A histidine on one helix of YigI, a medium/long-chain acyl-CoA thioesterase from Azospirillum, marks the site, with a β-strand and the N-terminal loop close by. The binder is a 63-residue miniprotein of two helices. All structures here are computed, and every verdict on binding is a prediction from a modeled interface, not a measurement.

Target: MPTLLDADQTARVHASFDAQAFMRTLDARMTGLAAGQCELSMPIHAAFAQQHGFLHGAVVTALSDSAAGHAALSLMPPGSSVLAIEYKQNFFAPAVGDTLIARAEVVRSGKSVSVVTAKAFSIAKGVEKPVGLLVATMMTMPDAA

Starting binder: MTYLERRIENLEIFIENAKRGLGYVARDDGKRSPEKREIERKALERALGDAEAFLKAAREAAQ

Computed backbone of the complex, before any changes:
Amino acid sequence: MPTLLDADQTARVHASFDAQAFMRTLDARMTGLAAGQCELSMPIHAAFAQQHGFLHGAVVTALSDSAAGHAALSLMPPGSSVLAIEYKQNFFAPAVGDTLIARAEVVRSGKSVSVVTAKAFSIAKGVEKPVGLLVATMMTMPDAA
Amino acid sequence: MTYLERRIENLEIFIENAKRGLGYVARDDGKRSPEKREIERKALERALGDAEAFLKAAREAAQ
């Protein structure tokens, strides 16, 4: 069972996600949140296709990066924020279906730096298919806002 | 457990935790500005509305 996130941290993480205009452009929604874990969901939309008609890999990466960042943020002290230092995105398969999901989990939470994974899945008719893996290094930052 | 059953259970947990967040935001802890509390409240309300819509759709699909 995932560890429950405290109510103050829950409020902070939701505010951070809601402030990301790019996630709003993607119509991305948070569908899971726990201590060190975050799930995001978005529709697979033809407007985001790359030149061969598949969902652009940058979109898979964007959803995965945001999920990873918010998973990391959930373990950071109040009054801090998160920035990605680096990530690597591997693609296993084209993202086909109606929905893209990114599920992130903190692998190691350090004082200044966290290592996080985000697994991406496409959903077609209720069937999940893995399409990618992101591994990210996230930095704890003072809250800019 | 099927995909839909797992999705329903996870959404129910997500919704309950978001409601706890709203309860916290409704209280003034002296550590956040009224503006920050309002940003948090709006974000949680949006997340709840979306998750409740997803839950309704998932329950209908499971019938």
């Amino acid at each position: 069972m995932p560890t429950l996130l405290d109510a103050d941290q829950t409020a902070r993480v939701h505010a951070s996600f809601d402030a990301q205009a790019f996630m709003r452009t993607l119509d991305a929604r948070m569908t899971g949140l726990a201590a060190g874990q975050c799930e995001l969901s978005m529709p697979i939309h033809a407007a985001f296709a790359q030149q061969h008609g598949f969902l652009h890999g940058a979109v898979v990466t964007a959803l995965s990066d945001s999920a990873a960042g918010h998973a990391a943020l959930s373990l950071m002290p109040p009054g801090s924020s998160v920035l990605a230092i680096e990530y690597k995105q591997n693609f296993f398969a084209p993202a086909v279906g109606d929905t893209l999901i990114a599920r992130a989990e903190v692998v190691r939470s350090g004082k200044s730096v966290s290592v996080v994974t985000a697994k991406a899945f496409s959903i077609a008719k209720g069937v999940e298919k893995p399409v990618g893996l992101l591994v990210a290094t996230m930095m704890t930052m003072p809250d800019a806002a | 457990m099927t995909y839909l059953e797992r999705r329903i259970e996870n959404l129910e947990i997500f919704i309950e935790n978001a409601k706890r967040g709203l309860g916290y935001v409704a209280r003034d802890d002296g550590k956040r500005s009224p503006e920050k509390r309002e940003i948090e409240r709006k974000a949680l309300e949006r997340a709840l509305g979306d998750a409740e819509a997803f839950l309704k759709a998932a329950r209908e699909a499971a019938q």

The histidine is target H14, surrounded by binder F14 from helix 1 and A43, L44 and A47 from helix 2. Binder R46 and D50 form salt bridges with target D18 and R29, respectively. Each step edits the reference, the best binder so far.

## Step 1: A26→S, E40→Q, A43→T, D50→L

On helix 2, E40 touches target A11, A43 meets target H14 and D18, and D50 pairs with target R29. A26, on helix 1, has no steady partner. The variant underperforms heavily in silico and is dropped. It has no reliable pose, so the lost charge at position 50 is only one possible cause.

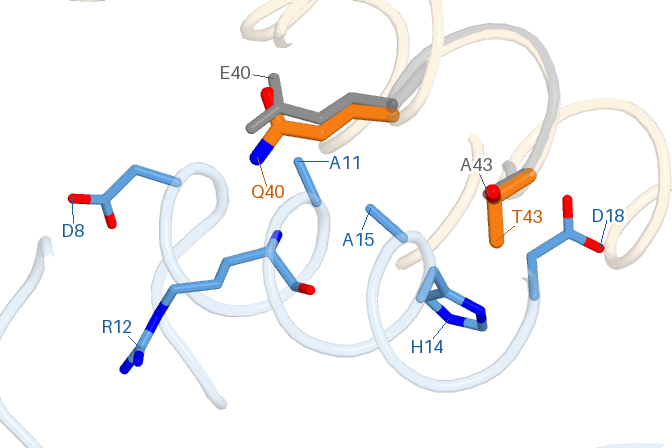
A43→T and E40→Q laid onto the reference pose, with old side chains gray, new ones orange and target residues, including A11, H14 and D18, blue. Each close-up shows one of several predicted models, with close polar atoms joined by dashes; the description keeps to bonds found in a majority of the models.

## Step 2: Y24→F, E40→F

Y24, on helix 1, rests against target A7 and D8, and E40 against target A11. In silico, the pair falls far short of the reference and cannot be placed with confidence. Removing polar groups may suit this partly charged target helix poorly.

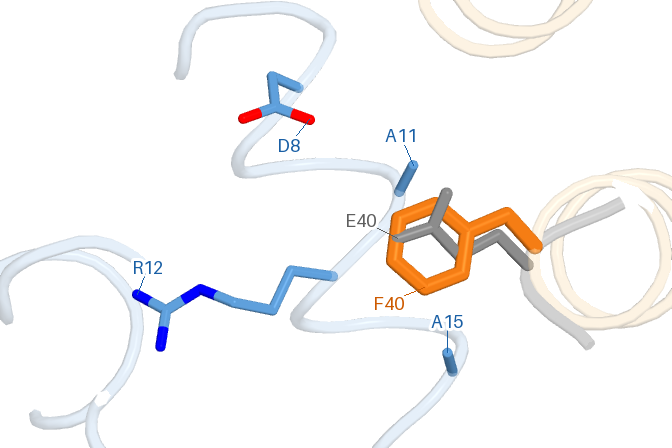
E40→F beside target D8, A11, R12 and A15.

## Step 3: F14→L, N17→Q

On helix 1, F14 covers target H14 and the strand from M30 to L33, while N17 only grazes target L4, T10 and L33. This design outperforms the start in silico and becomes the reference.

L14 keeps the strand and gives up the histidine. Q17 lies against target L4 and L5 and hydrogen-bonds to the backbone of L5 and L33. Binder R7 gains contact with target T31 and a hydrogen bond to S41, although binder R6 nears the like-charged target R103. Glutamine's extra methylene plausibly brings its amide within reach of the backbone, and the smaller leucine may let the helix settle. Neither edit is tested alone.

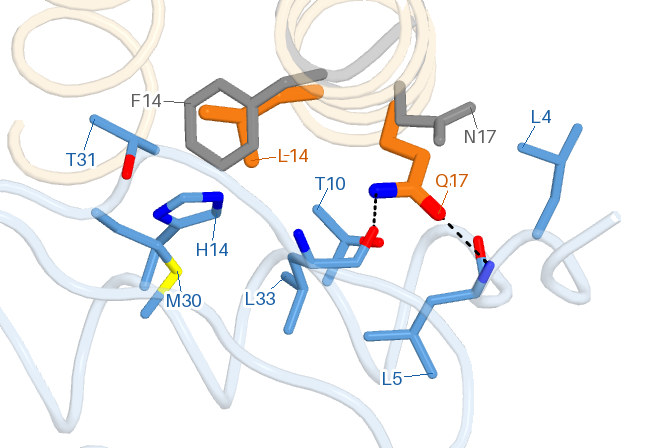
F14→L and N17→Q with target L4, L5, H14, M30, T31 and L33.

## Step 4: Y3→V, A18→N, Y24→R, L44→M

Y3, early in helix 1, touches target I101, I123 and G126. Along the target helix, binder A18 brushes T10, Y24 covers A7, D8 and A11, and L44 meets T10, A11 and H14. The set underperforms by a wide margin in silico.

Binder N18 hydrogen-bonds to target H14, binder R24 and R32 form salt bridges with target D8, and M44 keeps the old partners. However, V3 touches only target E128, R7 loses target T31 and S41, and L14 loses target M30. The new polar contacts apparently cannot repay the losses along the strands.

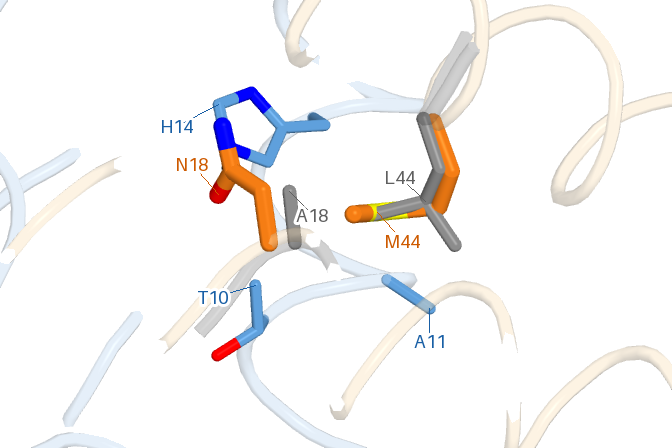
L44→M and A18→N with target T10, A11 and H14.

## Step 5: E9→A, N10→D

On helix 1, E9 has no steady partner and N10 skims target T31, G32 and E39. The reference far outperforms this variant in silico. The pose shifts, neither new residue holds a contact, and L14 loses target G32. An aspartate near target E39 may be repelled.

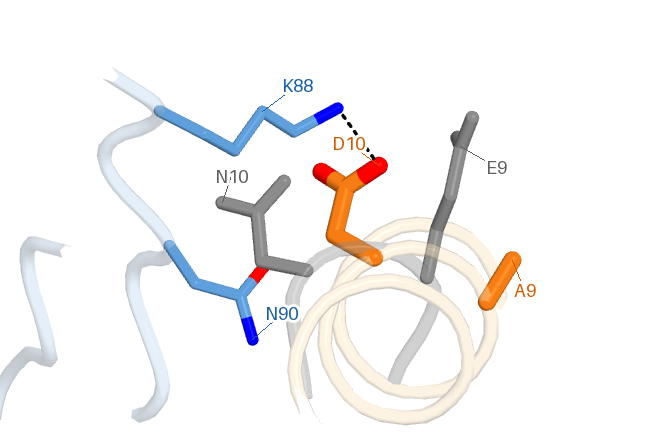
N10→D and E9→A with target K88 and N90, the old binder laid onto the new pose.

## Step 6: N10→I, I13→K, E40→D, D50→E

N10 lightly meets target T31, G32 and E39, and I13 leans on target L4. E40 and D50 contact target A11 and R29. The variant underperforms severely in silico, with no dependable pose. Lysine may suit the target leucine poorly, and both acids change their reach.

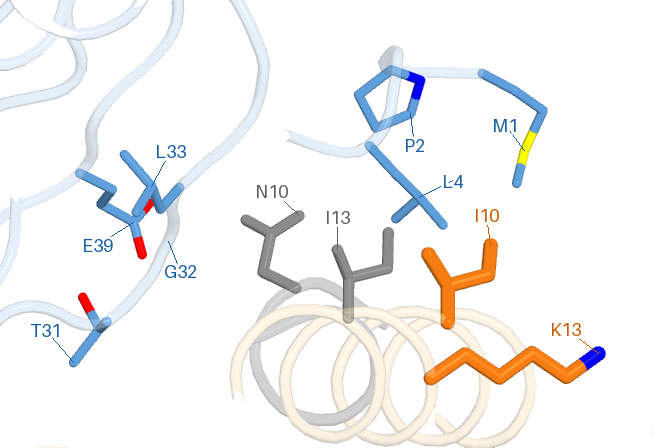
N10→I and I13→K on the reference pose, near target L4, T31 and E39.

## Step 7: R7→Q, D50→Y

R7 lies over target T31 and hydrogen-bonds to S41, while D50 pairs with target R29. In silico, the result greatly underperforms, and its placement is uncertain. Tyrosine cannot make the salt bridge and glutamine may not reach the serine; either could matter.

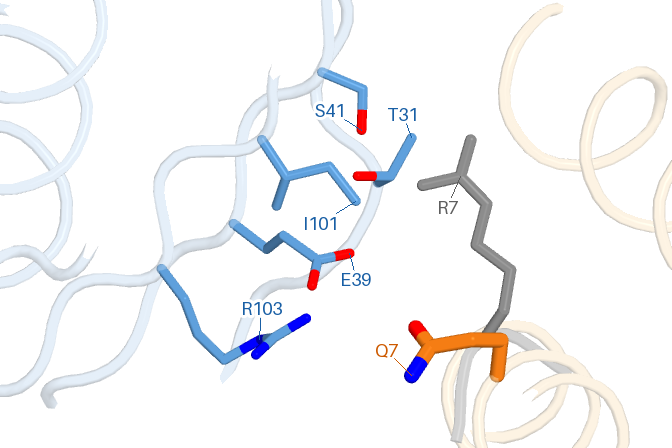
R7→Q on the reference pose, near target T31, E39 and S41.

## Step 8: Y24→F, A43→K

Y24 covers target A7, D8 and A11, and A43 sits against target H14, A15 and D18. Together the edits underperform sharply in silico, leaving no trustworthy pose. Lysine might pair with target D18 but probably lacks room, and the missing hydroxyl is also suspect.

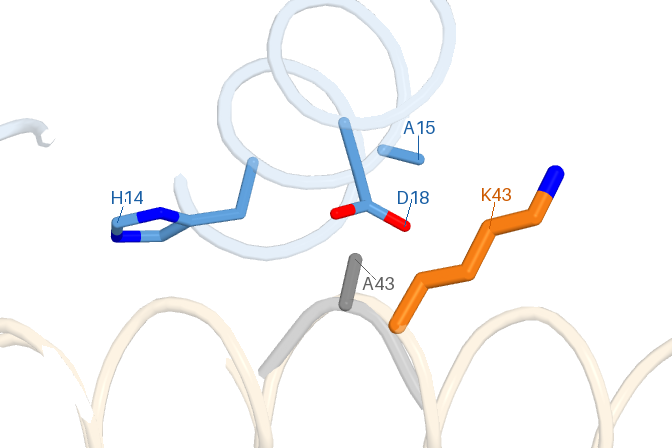
A43→K on the reference pose, facing target H14, A15 and D18.

## Step 9: Y3→M, R6→Y, Q17→L, A43→M

Y3 meets target I101, I123 and G126, and R6 pairs with target E128 near R103. Q17 bonds to the target backbone, and A43 faces target H14. The reference outperforms this set by far in silico. No clear pose emerges, but leucine's inability to make side-chain hydrogen bonds is a plausible contributor.

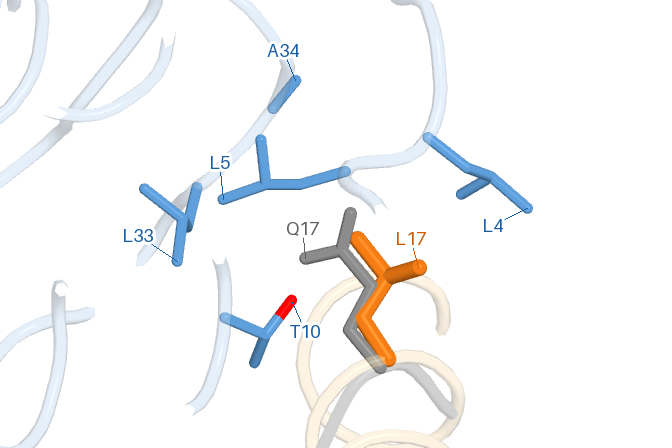
Q17→L on the reference pose, near target L4, L5 and L33.

## Step 10: L14→D, Y24→K, E40→Q, A43→R

L14 covers target M30 to L33, while Y24, E40 and A43 line the target helix. The design underperforms steeply in silico and finds no convincing pose. Burying aspartate against the strand would likely be costly, though the other edits confound this reading.

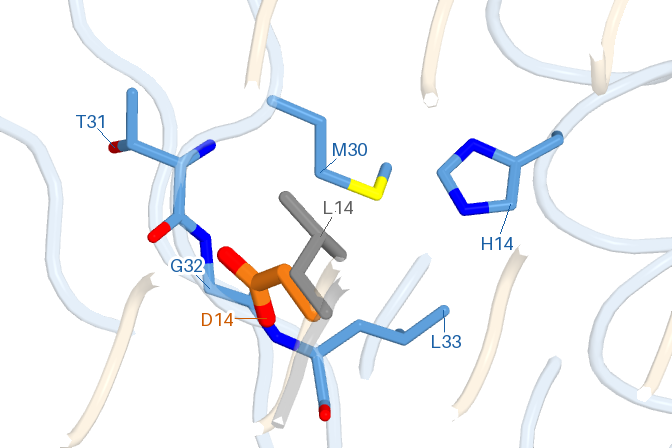
L14→D on the reference pose, with target H14 and M30 to L33.

## Step 11: Y3→Q, R6→I, R7→L, L44→M

Y3 touches the patch around target I123, R6 pairs with target E128, R7 bonds to target S41, and L44 adjoins target H14. In silico, the variant trails the reference badly. Its contacts are unresolved, but losing both arginines' polar interactions may contribute.

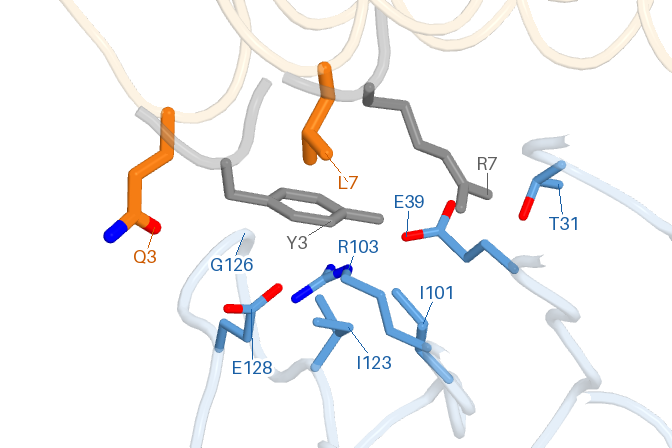
R7→L and Y3→Q on the reference pose, near target T31, I101, I123 and E128.

## Step 12: R7→M, A18→V, D29→N, F54→E

R7 contacts target T31 and S41, A18 grazes target T10, and binder loop residue D29 has no steady partner. F54, on helix 2, lies on target R29 and T31. This combination strongly underperforms in silico, without a settled pose. Methionine forfeits arginine's hydrogen bond, and glutamate may be a poor substitute for nonpolar packing.

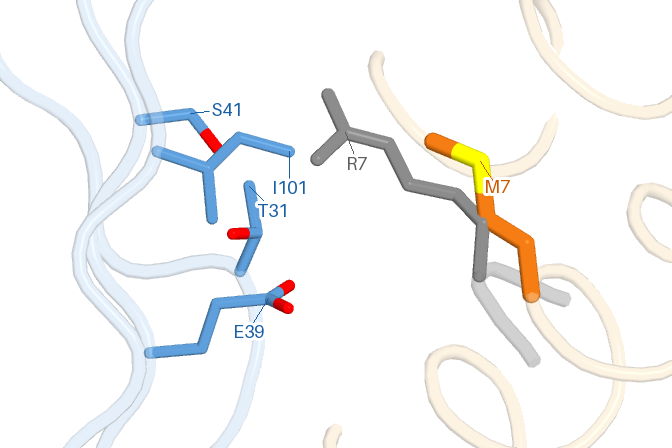
R7→M on the reference pose, near target T31, E39 and S41.

## Step 13: R7→T, F54→Y

R7 and F54 share target T31, and also reach target S41 and R29, respectively. The reference far outperforms the pair in silico, and the new contacts cannot be read. Threonine is probably too short to stand in for arginine, although the added hydroxyl at position 54 may also cost something.

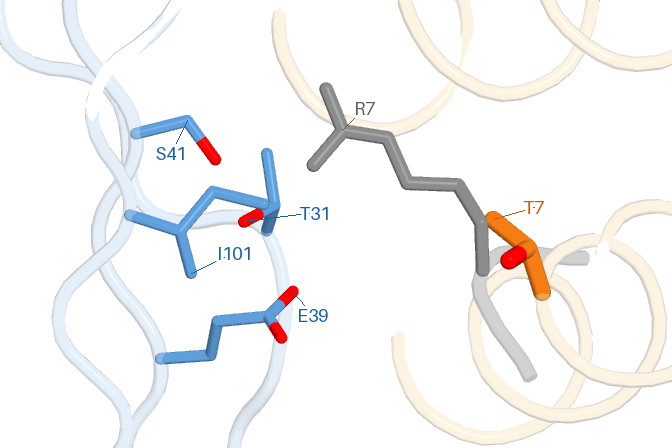
R7→T on the reference pose, near target T31, S41 and I101.

## Step 14: R7→I, A43→T

R7 holds target T31 and S41, and A43 abuts target H14, A15 and D18. The variant underperforms markedly in silico and lacks a reliable pose. Isoleucine's side chain offers no hydrogen bond, and branched threonine may crowd the target helix.

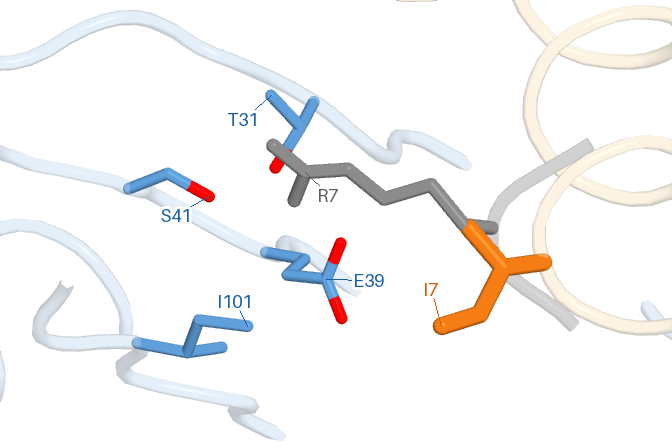
R7→I on the reference pose, near target T31, E39 and S41.

## Step 15: L11→K, L14→D, K36→Q, E40→Y

L11 and L14 cover the target strand around T31. On helix 2, K36 pairs with target D143 and E40 touches target A11. In silico, these edits underperform heavily, with placement unresolved. Replacing two leucines with charges probably spoils the nonpolar face of helix 1.

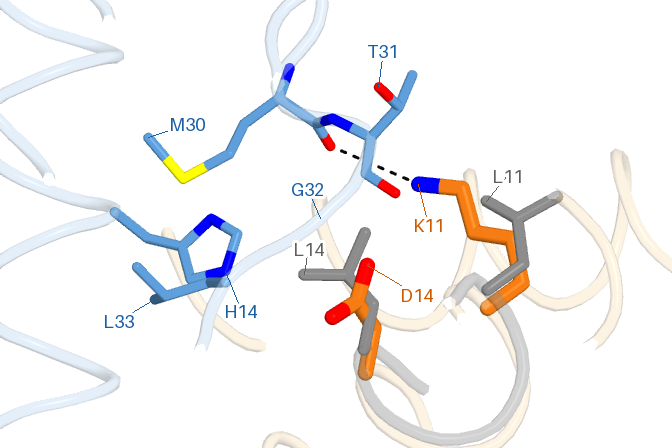
L14→D and L11→K with target H14 and M30 to L33.

## Step 16: Q17→E, D50→N

Q17 bonds to the backbone of target L5 and L33, and D50 pairs with target R29. Despite nearly unchanged shapes, the design greatly underperforms in silico and has no credible pose. Chemistry is the likely cause: glutamate lacks the amide's hydrogen-bond donor, and asparagine lacks the charge for a salt bridge.

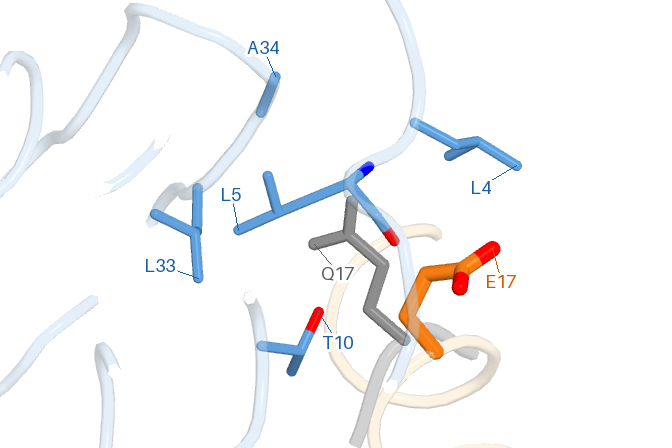
Q17→E on the reference pose, near target L4, L5 and L33.

## Step 17: L11→F, I13→L, A43→E, L44→V

L11 touches target T31, I13 touches target L4, and A43 and L44 flank target H14. The reference outperforms this variant by a large margin in silico. With the pose uncertain, one guess is that glutamate is both crowded and repelled by target D18.

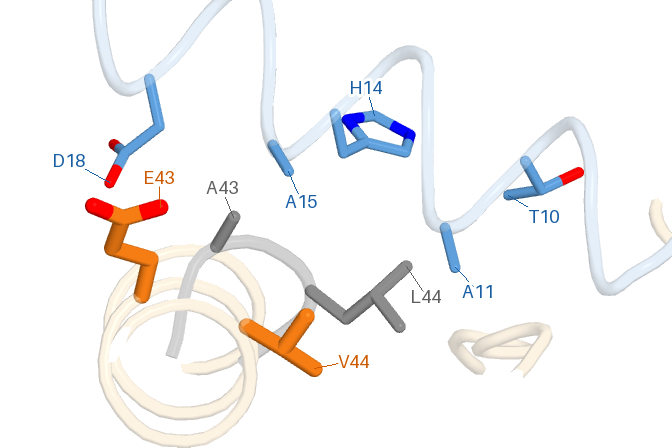
A43→E and L44→V on the reference pose, facing target A11, H14 and D18.

## Step 18: Y3→F, G23→A, K42→R, F54→L

Y3 meets target I101, I123 and G126, and F54 lies on target R29 and T31. G23 on helix 1 and K42 on helix 2 have no steady partners. The variant outperforms the reference in silico, and all four edits are kept.

F3 touches target I123, G126 and E128, L54 retains only target R29, and A23 and R42 make no steady contact. Binder R46 again approaches the like-charged target R24. These contacts do not explain the gain. Alanine may stabilize the helix better than glycine, but no edit is isolated.

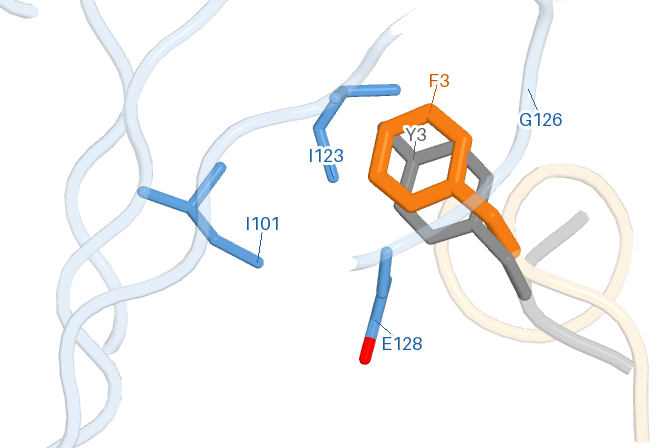
Y3→F with target I101, I123, G126 and E128.

## What the predictions favor

The best design carries Y3→F, F14→L, N17→Q, G23→A, K42→R and F54→L. It far outperforms the start in silico, and its interface is predicted with confidence.

Final binder: MTFLERRIENLEILIEQAKRGLAYVARDDGKRSPEKREIERRALERALGDAEALLKAAREAAQ

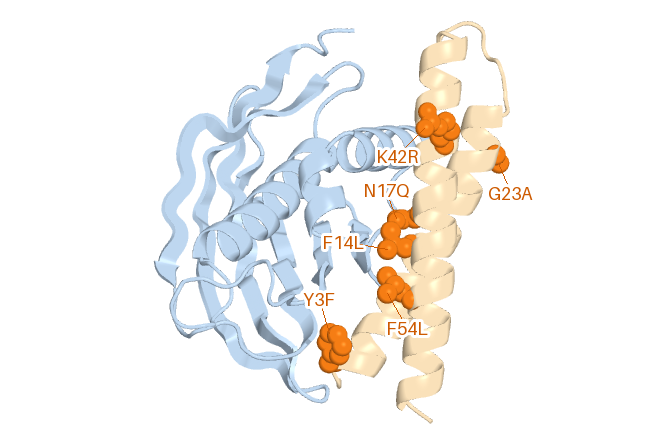
The final complex, with the target pale blue, the binder pale orange and side chains that differ from the start as orange spheres.

Because edits always come in groups, preferences at single positions are inferences. On helix 1, the predictions favor leucines at 11 and 14 against the target strand around T31, glutamine at 17 for the backbone of target L5 and L33, and arginine at 7 to reach target S41. They also favor an aromatic ring at 3 beside target I123, and tyrosine at 24 over target A7 and D8.

On helix 2, they favor small alanines at 43 and 47 with leucine at 44 around target H14, glutamate at 40 by target A11, and a nonpolar residue at 54. Binder K36, R46 and D50 supply modeled salt bridges to target D143, D18 and R29.

Predicted binding is poorer in designs that put charge at binder positions 10, 11, 13 or 14, enlarge A43, or replace R7, Q17 or D50, even with close relatives. Extra salt bridges are not expected to help if they come at the expense of helix 1's hold on the target strands.